Fitting a nanobody to an ACT domain-containing protein

How do you cover a surface that is both oily and charged? This site, on an ACT domain-containing protein from Pseudomonadota, mixes hydrophobic, acidic and basic side chains across helices and loops. A binder has to bury the oily parts without leaving the charges short of water or partners.

Target sequence: MSDCASFTVARFTVLAEAYPGLLSRVLEPFAKRDLTPDRLRAQREGEYLRVEIGLDAMPVEMLHLVAGNLGQIVGVLRVEAMEGRHIRLAA

Starting nanobody: QVQLQESGGGLVQPGGSLRLSCAASGSTSSINLMGWYRQAPGKQRELVAAISRSGSPDYADSVKGRFTISRDNAKNTVYLQMNSLKPEDTAVYYCTALNLRERKAYWGQGTQVTVSS

A model of the two together, with the target as the first chain:
Amino acid sequence: MSDCASFTVARFTVLAEAYPGLLSRVLEPFAKRDLTPDRLRAQREGEYLRVEIGLDAMPVEMLHLVAGNLGQIVGVLRVEAMEGRHIRLAA
Amino acid sequence: QVQLQESGGGLVQPGGSLRLSCAASGSTSSINLMGWYRQAPGKQRELVAAISRSGSPDYADSVKGRFTISRDNAKNTVYLQMNSLKPEDTAVYYCTALNLRERKAYWGQGTQVTVSS
């Protein structure tokens, strides 16, 4: 097995109801896995909150686990997980 | 540099149990996540279970309720207790350790688990 990293650039977009505890709940799936977001943006859109979380080096196998956790948060309507995997030669 | 040594694989009947162990040595203070992946013949490698330094586990849906991952940070060892084994669990199981700061993944050589009557 190659020792090339199984890491990717990842972005999660969460659309959810806006309530005081939402952001804390959105960050927990990352914290439990020792993942620190490189970028975090949150925008109030009426009764909803749009949260974007970016990581420059996300373990590829964790992407589905985090997306699953995000989708189970109370008030979350949609989760998009985008993988921007860079092939070092093609990136 | 981290070296991983797996043990505990073997042949077992359906419904049986096995416990896999994986000891890490070398520069182990920088390891964040440890876990187990498996690869069956003709299939892609898949995550089985992972556990963070704080002890928070993750499991593939196919093994939830049957497998338990645990970790002894003082020994830099991760364990996978596999109960209620099924023929579809047959695979080579690989121990992994991740250094998230350096973006490095370390892999063991794999241990065969075979479930058949």

All structures here are computer models, and every effect on binding is predicted by scoring them rather than measured. Residues are numbered sequentially along each chain, not by an antibody scheme. Each candidate makes swaps in the best design so far and is compared with it. The nanobody's binding loops are called CDR1, CDR2 and CDR3.

1. What does p.Ser56Gly/p.Asp58Leu/p.Leu100Phe do across CDR2 and CDR3? Prediction: the candidate ranks worse. In the starting binder, Ser56 rests against target Lys32, Asp58 forms a salt bridge with target Arg33, and Leu100 nestles among target Phe7, Asp34, Leu35 and Pro59. Leucine cannot keep that bridge, but with three swaps and no reliable pose, the cause stays open.

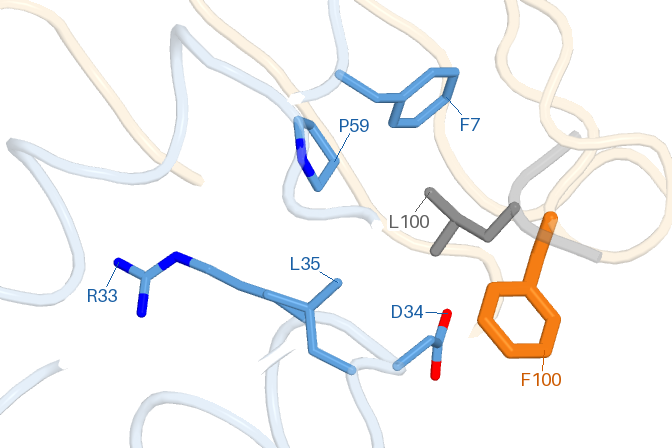
The p.Leu100Phe swap, overlaid on the earlier pose, with the old side chain gray, the new one orange, and target Phe7, Arg33, Asp34, Leu35 and Pro59 blue. Only one of the repeated predictions is pictured each time, with dashes for its possible hydrogen bonds; the text follows the consensus of the predictions, so the two can differ.

2. How does p.Arg103His fare in CDR3? Prediction: it is expected to hurt. The binder's arginine lies against target Ala57. Histidine is shorter and mostly neutral, but its placement is too uncertain to show which difference matters.

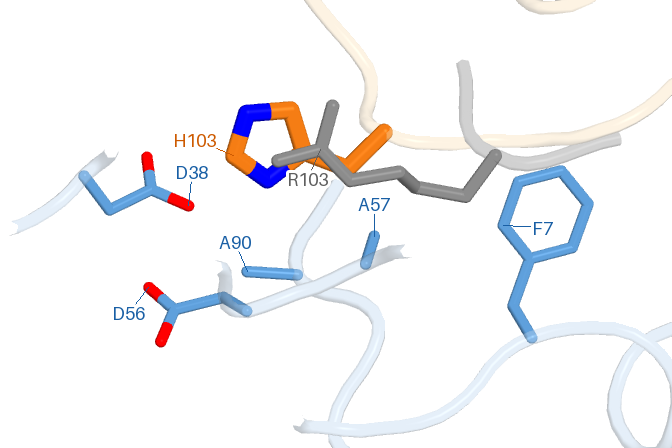
The p.Arg103His swap near target Phe7, Asp56 and Ala57.

3. What about p.Ser56Glu/p.Leu98Phe/p.Leu100Asp? Prediction: the ranking stays about level. Binder residue 56 still touches target Lys32, while residue 98 moves from target Pro59 to Phe7. Binder Asp100 trades leucine's packing for a hydrogen bond to target Thr36, and binder Arg103 leaves target Ala57 for a salt bridge with Asp38. Gains and losses may cancel, and the starting design stays.

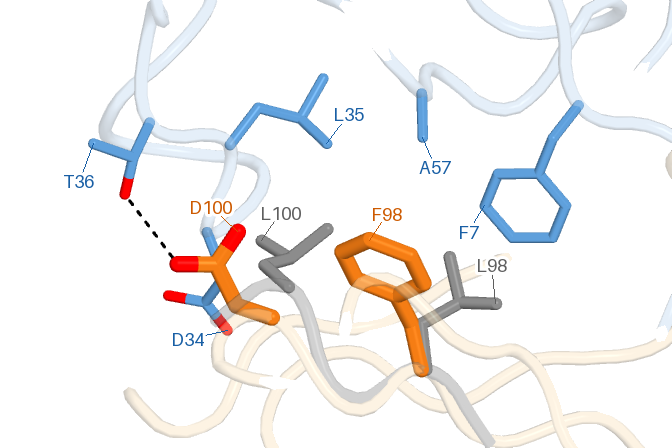
The p.Leu100Asp/p.Leu98Phe swaps near target Phe7 and Thr36, with the old binder overlaid on the new pose.

4. Does a smaller CDR3 side chain, p.Leu98Val, matter? Prediction: it makes little difference and is not kept. The binder's leucine contacts target Pro59. Valine is also hydrophobic, but there is no dependable pose to show whether it does the same job.

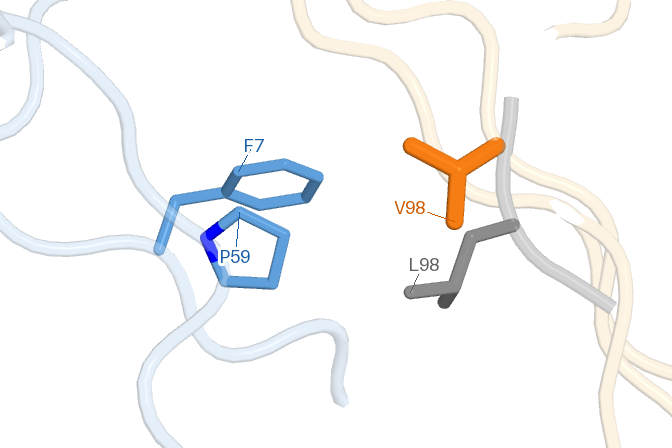
The p.Leu98Val swap beside target Phe7 and Pro59.

5. What follows from p.Ser56Thr in CDR2? Prediction: the modelled interface deteriorates. The binder's serine sits against target Lys32, and threonine keeps its hydroxyl while adding a methyl. Branching near the backbone might fit poorly, though the candidate's geometry is too uncertain to confirm that.

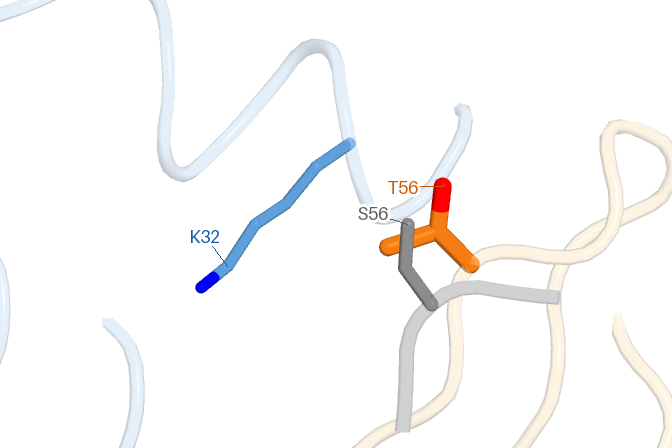
The p.Ser56Thr swap beside target Lys32.

6. And removing a CDR3 charge with p.Lys104Leu? Prediction: it ranks about the same and is set aside. Lysine only grazes target Phe7, and leucine only grazes target Phe7, Leu89 and Ala90. The position seems too peripheral for this change to count.

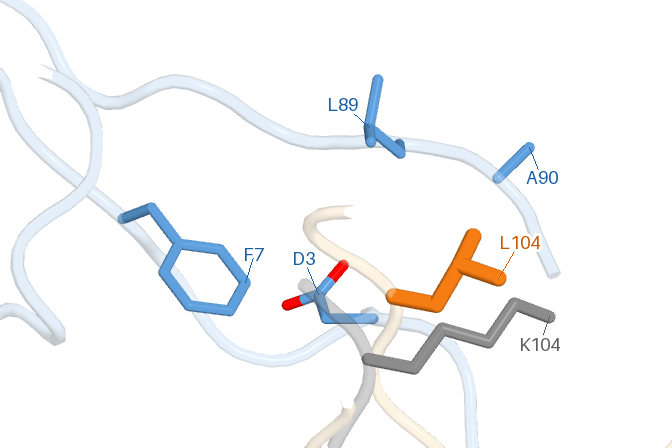
The p.Lys104Leu swap with target Asp3, Phe7, Leu89 and Ala90.

7. What does p.Leu98Phe do alone? Prediction: it ranks better and is carried forward. Where leucine met target Pro59, phenylalanine reaches target Ala5, Phe7 and Pro59. The broader ring probably covers this hydrophobic patch more fully, outweighing a lost contact between binder Asp58 and target Leu65.

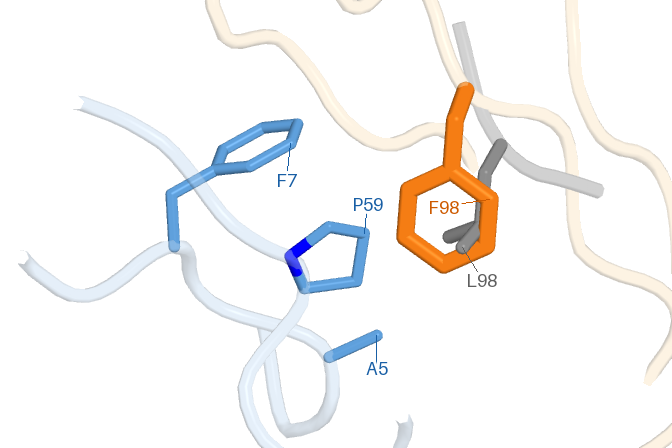
The p.Leu98Phe swap with target Ala5, Phe7 and Pro59.

8. How does a positive charge, p.Leu100Arg, play out in CDR3? Prediction: it is expected to hurt badly. In the best design so far, Leu100 lies against target Phe7, Asp34 and Pro59. Arginine might look like a partner for that aspartate, but no trustworthy pose emerges. Burying its charge among oily neighbours may cost too much.

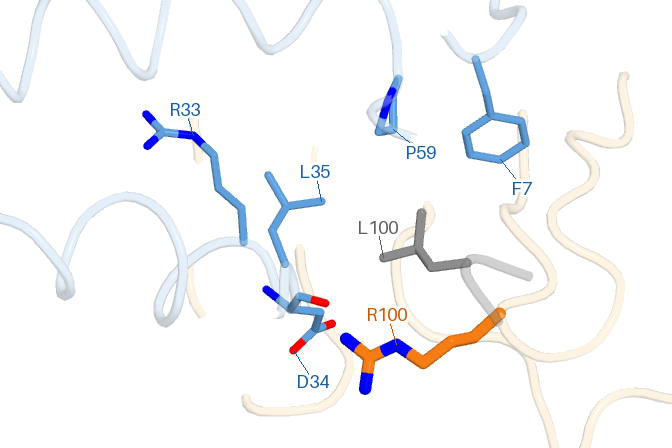
The p.Leu100Arg swap overlaid on the earlier pose, near target Phe7, Asp34 and Pro59.

9. What happens with p.Pro57Tyr in CDR2? Prediction: the candidate ranks worse. The binder's proline hardly reaches target Lys32, and the variant cannot be placed reliably, so contacts do not explain the result. Proline's rigidity may help shape the loop.

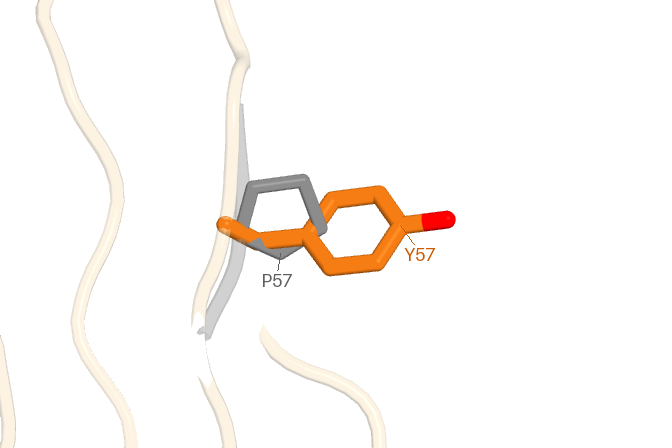
The p.Pro57Tyr swap, with no target residue close enough to draw.

10. How does p.Leu100Tyr compare? Prediction: the modelled interface improves greatly, and the swap is kept. Tyrosine retains leucine's contacts with target Phe7, Asp34 and Pro59, adds Leu35, and hydrogen-bonds to the backbone of target Arg33. A ring with a polar tip seems well matched to this mixed surface. Elsewhere, binder Asp58 regains target Leu65, while binder Arg103 loses a salt bridge to target Asp56.

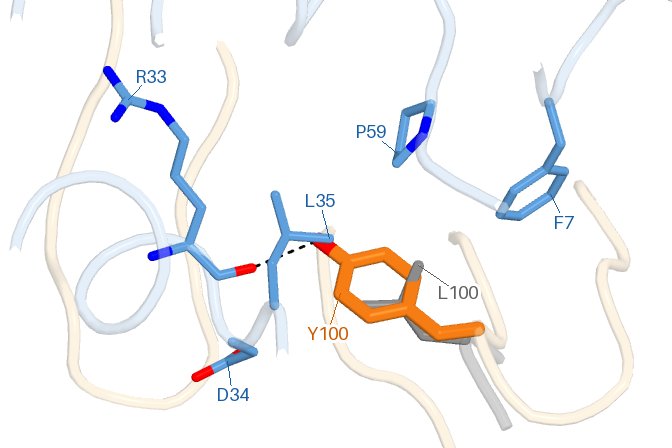
The p.Leu100Tyr swap among target Phe7, Arg33, Asp34, Leu35 and Pro59.

11. What comes of p.Ser52Gln/p.Arg103Ser/p.Ala105Leu, spanning CDR2 and CDR3? Prediction: it ranks far worse. Beforehand, binder Ser52 hydrogen-bonds to the backbone of target Lys32, binder Arg103 touches target Ala57, and binder Ala105 sits at the fringe. Glutamine may be too long for serine's bond, but the new pose is uncertain and no single swap can be blamed.

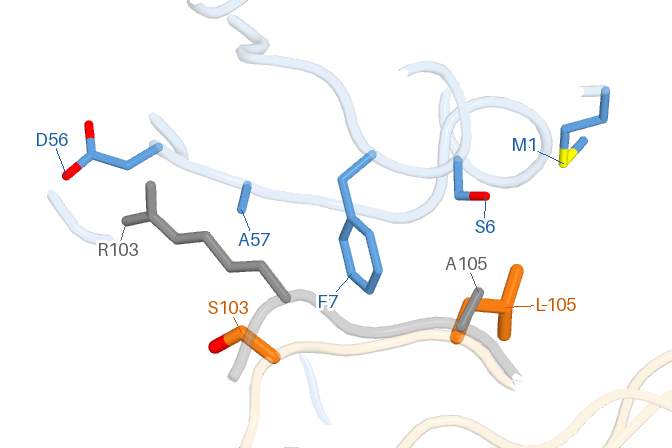
The p.Arg103Ser/p.Ala105Leu swaps overlaid on the earlier pose, near target Ser6, Phe7 and Ala57.

12. Where does p.Ser54Pro/p.Ser56Gly/p.Tyr100Glu land? Prediction: the modelled interface deteriorates sharply, with no credible pose. Both binder serines lie near target Lys32, and proline and glycine alter how a loop can bend. Glutamate replaces tyrosine's ring with a negative charge that could face target Asp34. Any of these could contribute.

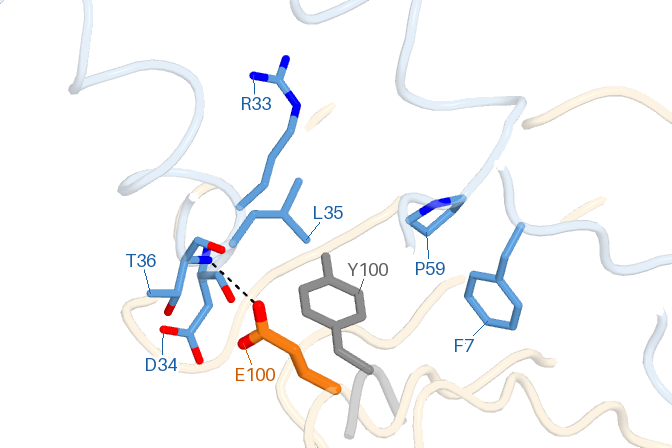
The p.Tyr100Glu swap with target Phe7, Arg33, Asp34 and Pro59.

13. What does p.Leu33Tyr bring to CDR1? Prediction: it is expected to hurt. The side chain keeps target Met62 but exchanges target Pro59 for Arg33. In the binder's framework, Tyr37 loses its hydrogen bond to target Glu61, and Leu47 loses its contact there. New links from binder Asn32 to target Asp34 and binder Arg45 to target Glu61 apparently fail to compensate.

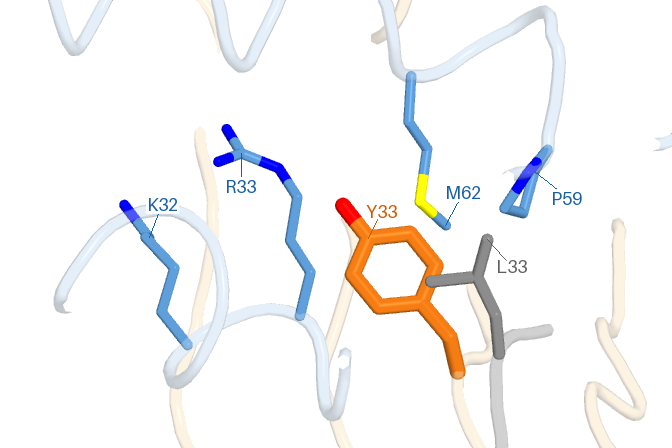
The p.Leu33Tyr swap with target Lys32, Arg33, Pro59 and Met62.

14. What about p.Leu33Val/p.Phe98Gln/p.Tyr100His? Prediction: it ranks worse, and the binder docks differently. These positions had covered target Met62, Pro59, Phe7 and their neighbours. Now the valine meets target Glu17 and Leu77, the glutamine hydrogen-bonds to the backbone of target Gly75, and the histidine touches target Tyr19. Removing so much hydrophobic surface may unseat the original pose.

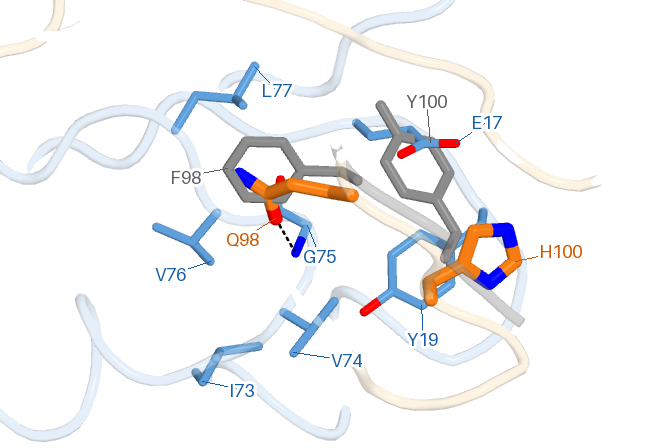
The p.Tyr100His/p.Phe98Gln swaps near target Tyr19 and Gly75, with the old binder overlaid on the new pose.

15. How does p.Ser56Tyr/p.Asn99Ser/p.Arg103Pro fare? Prediction: the set is expected to help, and all three swaps are kept. Binder Tyr56 adds a hydrogen bond to serine's contact with target Lys32 and also reaches target Arg33. Binder Pro103 keeps target Ala57 and adds Phe7, which binder residue 99 only brushes before and after. Nearby hydrogen bonds also rearrange, so no one swap earns the credit.

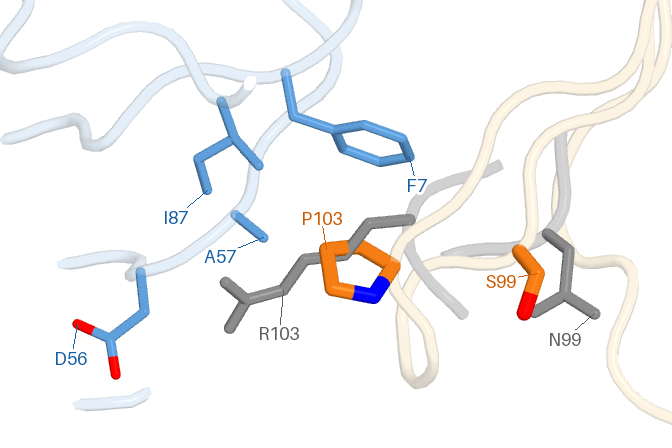
The p.Arg103Pro/p.Asn99Ser swaps with target Phe7, Asp56, Ala57 and Ile87.

16. What does a larger CDR2 side chain, p.Ala50Tyr, do? Prediction: the modelled interface improves, and the swap is carried forward. Alanine scarcely reaches target Met62, whereas tyrosine lies against Glu61, Met62 and Leu65 on a target helix. The ring probably fills space that alanine leaves empty.

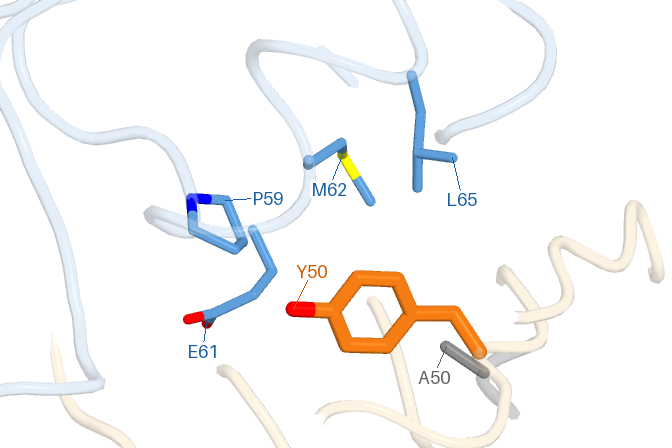
The p.Ala50Tyr swap with target Pro59, Glu61, Met62 and Leu65.

17. What is the effect of p.Phe98Ile? Prediction: it ranks worse. Phenylalanine spans target Phe7 and Pro59, but isoleucine holds only Phe7, and binder Tyr50 loses target Leu65. The smaller, branched side chain seems unable to bridge the patch.

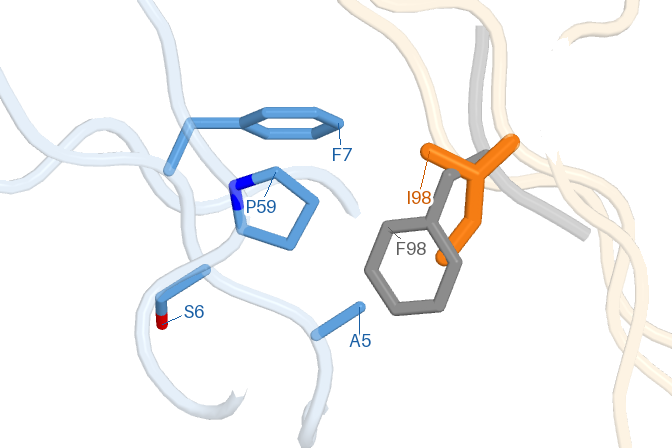
The p.Phe98Ile swap with target Ala5, Ser6, Phe7 and Pro59.

The best design overall is candidate 16, carrying p.Ala50Tyr/p.Ser56Tyr/p.Leu98Phe/p.Asn99Ser/p.Leu100Tyr/p.Arg103Pro. It ranks far better than the start, and its interface is predicted with confidence.

Final sequence: QVQLQESGGGLVQPGGSLRLSCAASGSTSSINLMGWYRQAPGKQRELVAYISRSGYPDYADSVKGRFTISRDNAKNTVYLQMNSLKPEDTAVYYCTAFSYREPKAYWGQGTQVTVSS

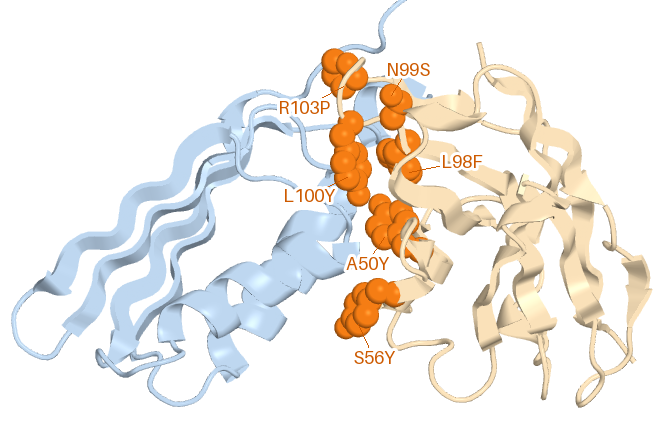
The final complex, with the target pale blue, the binder pale orange, and side chains that differ from the start as orange spheres.

So what does this target want? The predictions favor aromatic rings at three binder positions, each supported by a single swap. Tyr100 brings the largest gain, combining packing with a hydrogen bond to the target backbone. Phe98 spans target Phe7 and Pro59, and Tyr50 covers the helix around target Met62. Binder Tyr56 and Pro103 add contacts, but are supported only as a group with Ser99.

Around these, the favored model keeps polar partners for the target's charged residues. Binder Asp58 pairs with target Arg33, binder Asn32 and Arg53 with target Asp34, and binder Tyr37 with target Glu61. The binder's small Ser52 and Ser54 hydrogen-bond to the backbone of target Lys32.

In the binder, the predictions disfavor arginine at 100 especially, along with threonine at 56, histidine at 103 and isoleucine in place of Phe98. Tyrosine ranks worse at 33 and 57, so rings appear to help only where they can reach the target without disturbing the fit around them.